Target, ribosomal RNA large subunit methyltransferase H from Gammaproteobacteria: MHIRIIAVGDRQPPWVDNAFNIYTSRYPREWKFRLDIIPTIRRFKNDKSNHALESESEVILSKFSASDQTILLDEGGKQLNSKSLALKLTEWQSNGQDLCFIIGGPDGVSEKVRHQVSMIWSLSDLTLNHGMARVILAEQLYRAHSLQVGHPYHRE

Starting design, a 90-residue minibinder: GEEELEEELEELAEELEELYNYLSKSKHETVRTLASIVYTHYANAKKQVKDAEDDEDIEEILEDFVDMVKDMIDFLKDLKKKLEEAEKKQ

Folding the sequences together gives this model.
Amino acid sequence: MHIRIIAVGDRQPPWVDNAFNIYTSRYPREWKFRLDIIPTIRRFKNDKSNHALESESEVILSKFSASDQTILLDEGGKQLNSKSLALKLTEWQSNGQDLCFIIGGPDGVSEKVRHQVSMIWSLSDLTLNHGMARVILAEQLYRAHSLQVGHPYHRE
Amino acid sequence: GEEELEEELEELAEELEELYNYLSKSKHETVRTLASIVYTHYANAKKQVKDAEDDEDIEEILEDFVDMVKDMIDFLKDLKKKLEEAEKKQ
């Protein structure tokens, strides 16, 4: 099972990238973890076409296949506690599918992306920005892995 | 100079500590987790700067650390704003 994060938004403070990497560097090697960053598209003040949103979403769609287990991070999705996430992770591993977590751009994702993903997951009832979402997702995946293998998580 | 950077860091450190103290006591697990992540990286970077105090490039190292702490403060302020907005909607 390979795991990817597809994130729209390539300009994060360096410490955010460092925090993210500390968690992802602890992932099991079997995950073959990758972060695919999609640059945000510039929005023009008077542009009513949603061009940036649609362009970002088409790139997202090009990054995964129908056989992938795709999880969109969105505040309107289902919330999972750490035990439930660990159980889901075990289920996905047993299905032999690759996992793809998606963090949308400033305006979220297109309806086409929303209709094609396998699941919509809410990390919190707060509206998280991209840096917050990226870091907490990395932490939550590490926590779920730690629960799967019975590892004490030092930050608890 | 180096003294000016160190004085600026003292002020920024106070601000970061206050934000962390407030956010780490939040009822929202996500808020506490994000605050803890920020503080852990701040503490690690602070130790690295202290360990580099005799480095000939210390002024540049301090400038980079000041910038990092400012970014961390901005992150914590935005987190506080999102927490407050969520509490008002409830």

The site combines a helical, largely nonpolar surface of the target (Trp15, Ala19, Tyr23, Met132, Val135 and Ile136, bordered by Asn18 and Glu139) with a loop running from Leu123 to Asn129. The binder meets it mainly with its second and third helices. All structures and binding changes here are computational predictions, not observations. Each design is compared with the parent, the best design up to that point.

## Design 1: D71F and M72F

Together, D71F and M72F are predicted to impair binding severely. In the parent, the binder's Asp71 rests on target Pro13 and its Met72 on Trp15. Both new rings lie against Trp15, and binder Lys82 stops packing on target Thr127. Two rigid side chains may crowd this spot, though neither can be blamed individually.

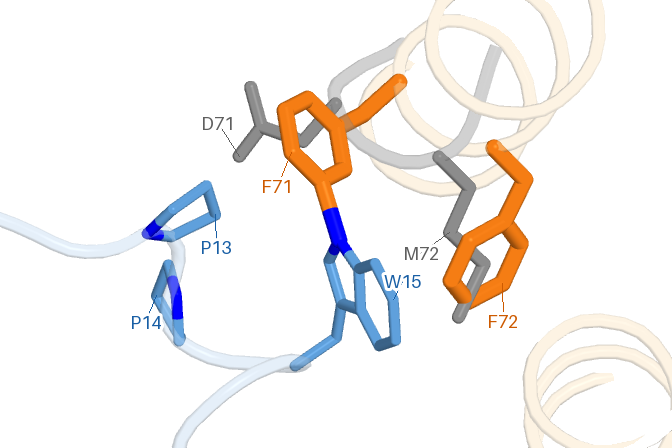
D71F and M72F beside Pro13, Pro14 and Trp15, with old side chains gray, new ones orange and target residues blue. Throughout, dashed lines are the polar contacts of just the one model drawn; some don't hold up in repeat predictions, and the text doesn't count them.

## Design 2: L79A

With L79A, the design scores far below the parent. Leucine in the third helix covers target Met132, which alanine hardly reaches, so the substitution probably leaves a nonpolar gap. Binder Glu29 gains a hydrogen bond to target Ser82, but binder Asp78 loses one to Asn129 and Thr33 leaves Ile136.

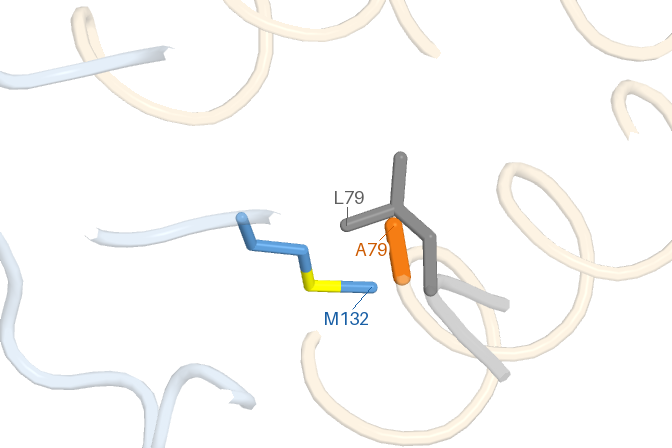
L79A next to target Met132.

## Design 3: T30V and K82R

The pair T30V and K82R is predicted to improve binding. Valine, a nonpolar counterpart of threonine, keeps target Ser124 and Leu128 as neighbors and adds Ile136. Arginine preserves lysine's hydrogen bond to the target's Thr127 backbone while spreading across Leu128, Asn129 and Met132. Either or both could supply the gain, and this design becomes the parent.

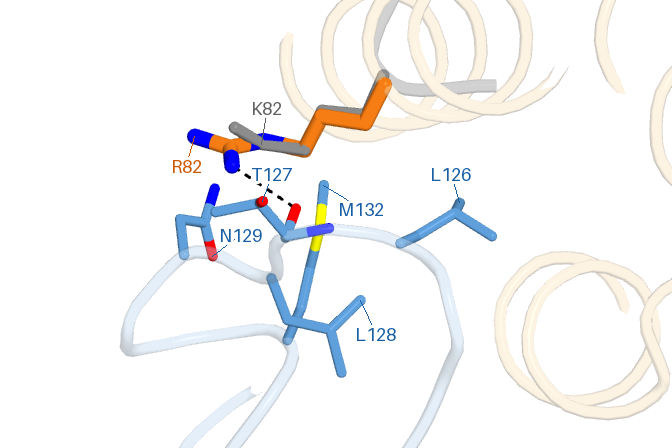
K82R with target residues Leu126 to Asn129 and Met132.

## Design 4: H41Q

H41Q scores above the parent and is carried forward. Histidine in the second helix lies against target Asn18 and Ala19. Glutamine keeps Ala19, reaches Trp15 and hydrogen-bonds to Asn18. Its flexible amide seems better placed than the ring to pair with this polar edge.

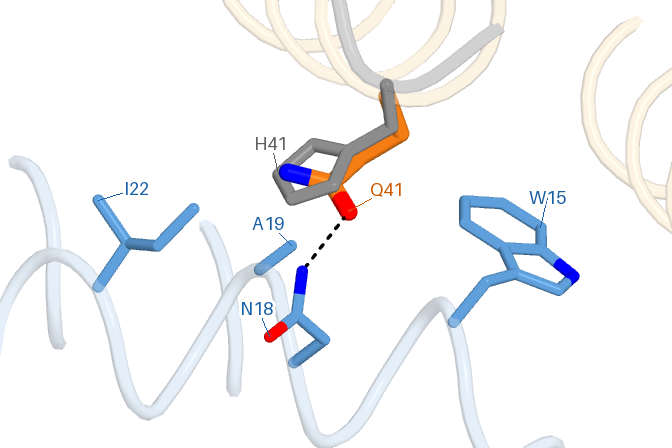
H41Q among target Trp15, Asn18, Ala19 and Ile22.

## Design 5: F75Q and L79F

Combining F75Q with L79F is predicted to impair binding. The binder's Phe75 spans target Trp15 and Met132; glutamine keeps Trp15 but gives up Met132 and hydrogen-bonds to Asn129. Phe79 still meets Met132, while binder Asp78 loses both Asn129 and Met132. A polar group may suit this nonpolar patch poorly, although the larger residue at 79 could also contribute.

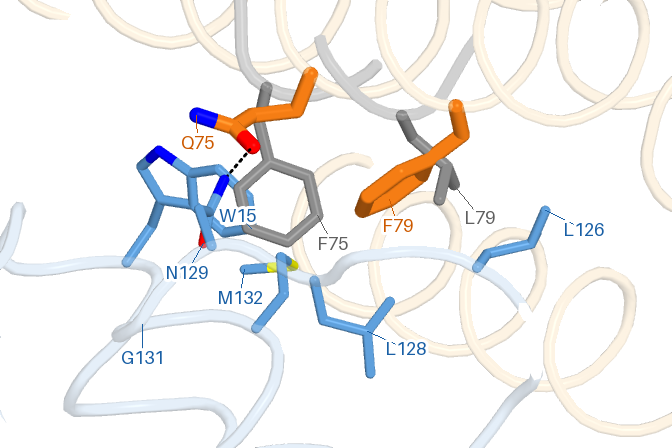
F75Q and L79F near target Trp15, Asn129 and Met132.

## Design 6: F65L

F65L leaves predicted binding essentially unchanged, and the parent stays. Neither side chain at this third-helix position makes lasting contact with the target, which probably explains the indifference.

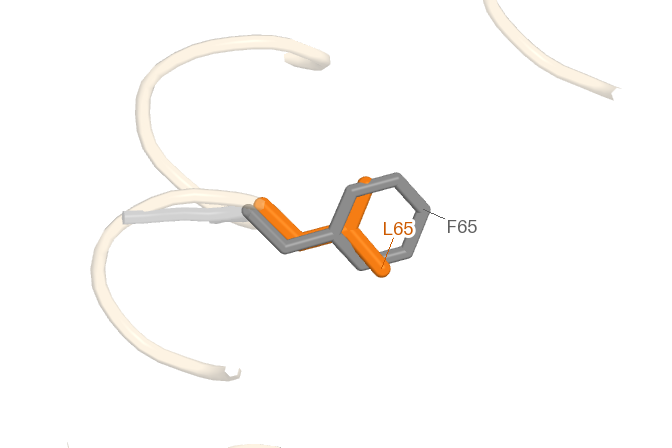
F65L, with no target residue near enough to draw.

## Design 7: H28Y

The H28Y design scores level with the parent and is not kept. From a binder loop, histidine touches target Leu126; tyrosine touches Asp125 as well. Extra contact at this margin apparently adds little.

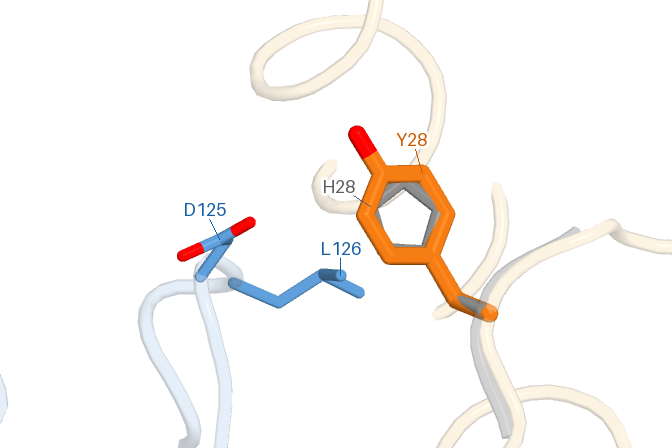
H28Y beside target Asp125 and Leu126.

## Design 8: D71E

Substituting D71E makes no appreciable difference to predicted binding. In the current parent, the binder's Asp71 lies against target Trp15. The longer glutamate hydrogen-bonds to Trp15 and touches Pro13, but the new bond brings no evident benefit, and aspartate is retained.

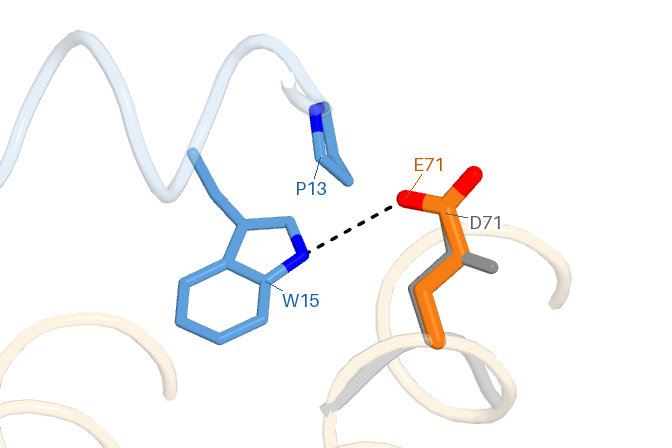
D71E with target Pro13 and Trp15.

## Design 9: F75I

On its own, F75I scores below the parent. Isoleucine still touches target Trp15 and Met132, but binder Asp78 loses its bond to Asn129, and Arg82 leaves Asn129 and Met132. Being nonpolar seems insufficient here: the broad ring probably fills the space better than a smaller, branched side chain.

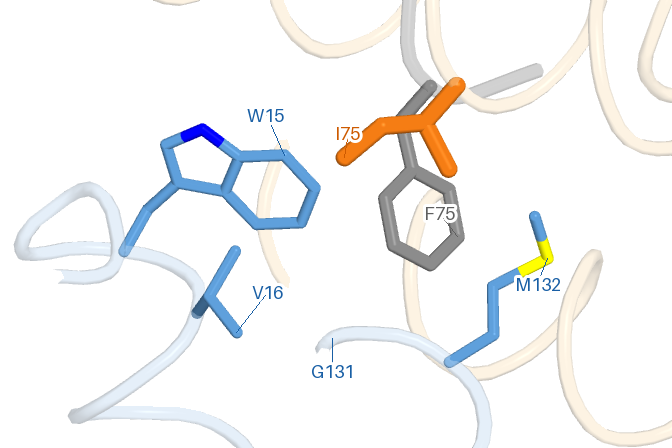
F75I among target Trp15, Val16, Gly131 and Met132.

## Design 10: L34M and F75A

Binding is predicted to weaken with L34M and F75A. Methionine in the second helix keeps leucine's contacts with target Met132 and Ile136 and extends to Trp15. Alanine at 75 retains only Trp15, and binder Val30, Gln41 and Arg82 also shed contacts. Removing the ring is a plausible cause, given Design 9, but methionine's share is unknown.

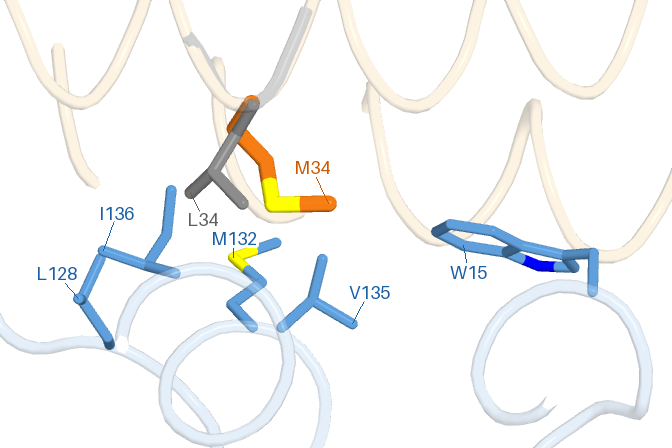
L34M near target Trp15, Met132 and Ile136.

## Design 11: D71A

D71A scores about the same as the parent, which stands. Alanine touches target Pro13 in place of Trp15. Deleting the carboxylate costs nothing apparent, suggesting that the acid offers little net benefit here.

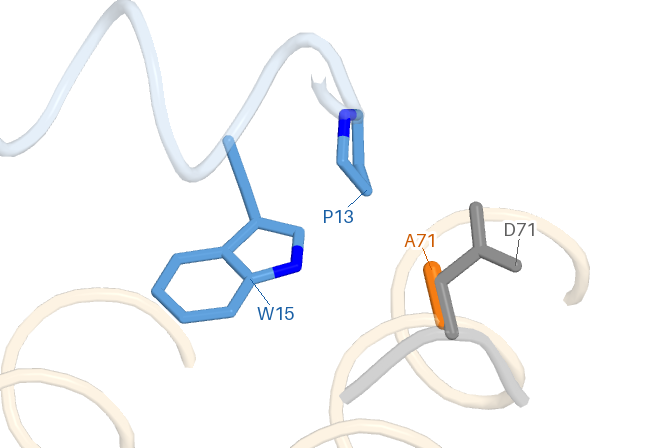
D71A beside target Pro13 and Trp15.

## Design 12: R82D and K89W

Introducing R82D with K89W is predicted to impair binding. Aspartate touches only target Leu126, giving up arginine's backbone bond to Thr127 and its broad packing, and binder Asp78 disengages too. Position 89 has no persistent target contact before or after. Suspicion therefore falls on aspartate, which is short and cannot donate that hydrogen bond.

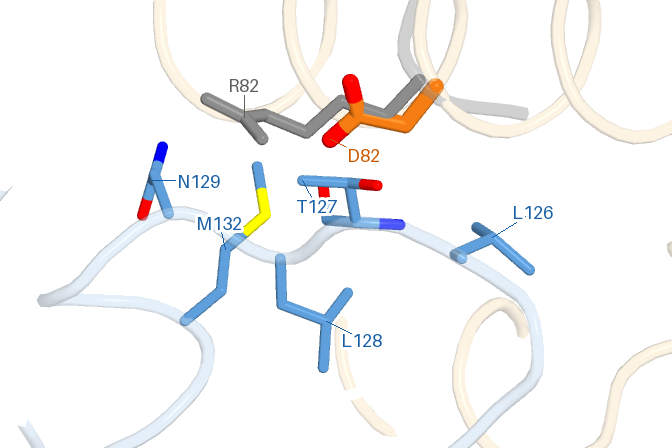
R82D with target residues Leu126 to Asn129 and Met132.

## Design 13: L34Y and L83I

L34Y and L83I together score on a par with the parent and are set aside. Tyrosine keeps target Met132 but loses Ile136, while position 83 only grazes Leu126 with either side chain. Binder Phe75 gains Pro13 and Val16, and Ile37 gains Met132, as Val30, Val31 and Asp78 lose contacts with the target loop. These shifts may cancel.

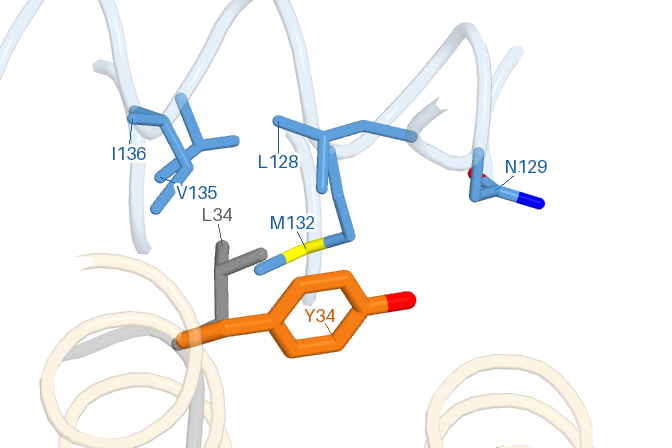
L34Y near target Leu128, Met132 and Ile136.

## Design 14: I37H

The I37H design falls below the parent. Isoleucine in the second helix fits against target Tyr23, Val135 and Glu139. Histidine hydrogen-bonds to Tyr23 and touches Ala19 but abandons the other two, and binder Glu29 comes close to the like-charged Glu139. The new bond apparently cannot replace the lost packing.

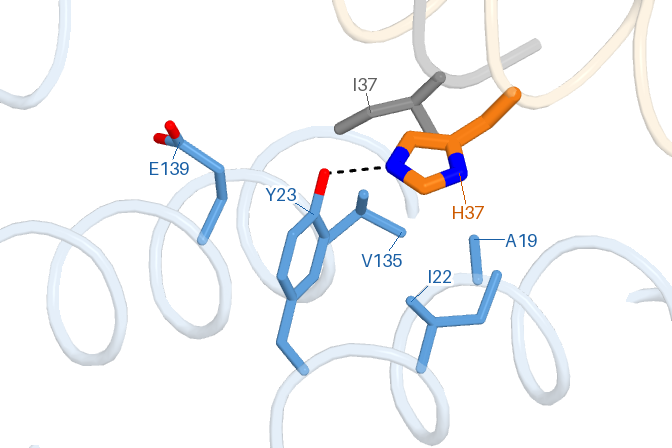
I37H among target Ala19, Tyr23, Val135 and Glu139.

## Design 15: E29A and I37K

E29A with I37K is predicted to impair binding. The binder's Glu29 only brushes target Ser82 and Arg143, and alanine makes no lasting contact. Lys37 hydrogen-bonds to Tyr23 but leaves Val135 and forms no salt bridge with Glu139. The resemblance to histidine suggests that position 37 prefers nonpolar packing, although E29A may contribute.

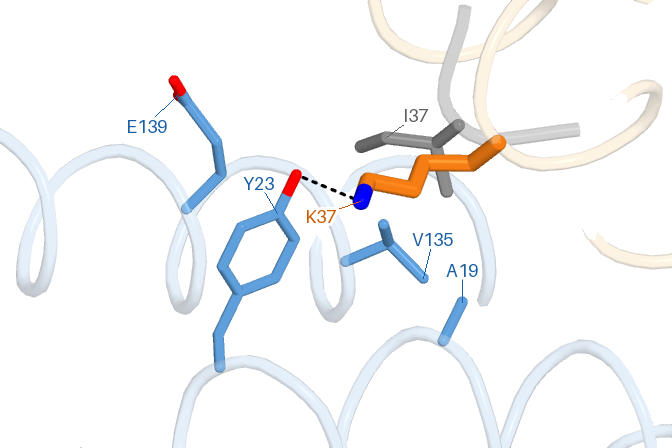
I37K near target Tyr23, Val135 and Glu139.

## Design 16: D78V

With D78V, predicted binding holds steady, and the parent is unchanged. Valine stays on target Met132 but cannot hydrogen-bond to Asn129, and binder Arg82 withdraws from both residues. These contacts seem dispensable, or are offset by valine's nonpolar surface, so their loss alone need not explain the earlier declines.

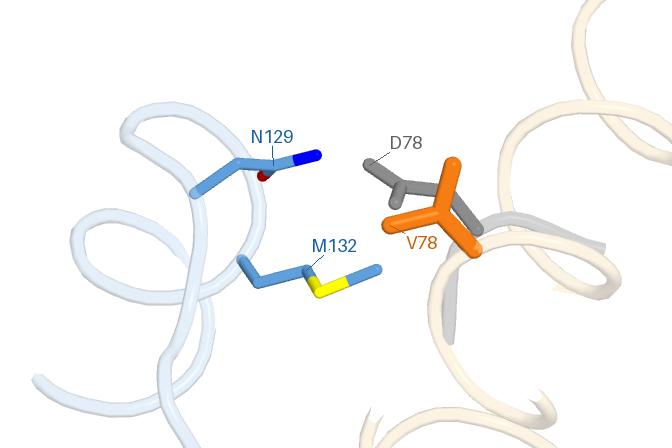
D78V beside target Asn129 and Met132.

## Design 17: D71S

D71S is predicted to improve binding and is adopted. Where aspartate simply rests against target Trp15, serine forms a hydrogen bond. Glutamate also bonds there and alanine is also small and uncharged, yet neither scores above the parent. The advantage may lie in combining these properties in one side chain.

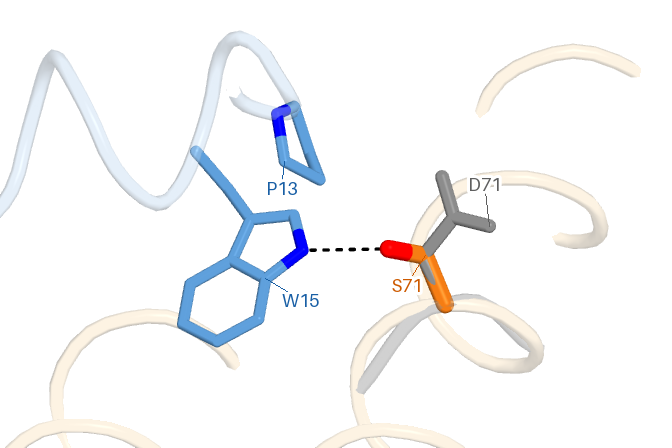
D71S with target Pro13 and Trp15.

## The resulting interface

The best design carries T30V, H41Q, D71S and K82R. It scores far above the starting design, and its interface is predicted with confidence.

Final sequence: GEEELEEELEELAEELEELYNYLSKSKHEVVRTLASIVYTQYANAKKQVKDAEDDEDIEEILEDFVDMVKSMIDFLKDLKKRLEEAEKKQ

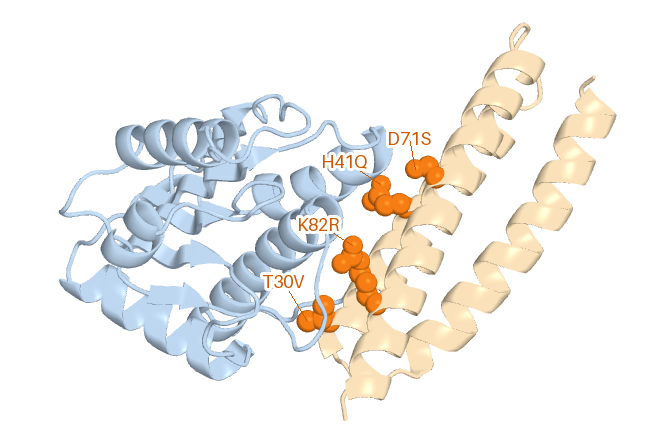
The whole final complex, with the target pale blue, the binder pale orange and side chains that differ from the start as orange spheres.

The predictions favor a well-filled nonpolar center. On the binder, that means Phe75 spanning target Trp15 and Met132, Leu79 covering Met132, and Ile37 against Tyr23 and Val135. Binder Leu34 also lies on Met132, and Val38, Met68 and Met72 surround Trp15, though their individual importance is untested.

At the edges, the model prefers uncharged hydrogen-bonding groups: binder Gln41 for target Asn18, and the small Ser71 for Trp15. Along the target loop it favors nonpolar Val30 together with Arg82, a long donor that reaches the Thr127 backbone. Binder positions 28, 65 and 78 tolerate the substitutions tried.

The predictions argue against shrinking binder residues 75 or 79, placing polar side chains at 37, pairing aromatic rings at 71 and 72, and probably putting an acid at 82. On this target, a new hydrogen bond appears to be poor compensation for lost nonpolar packing.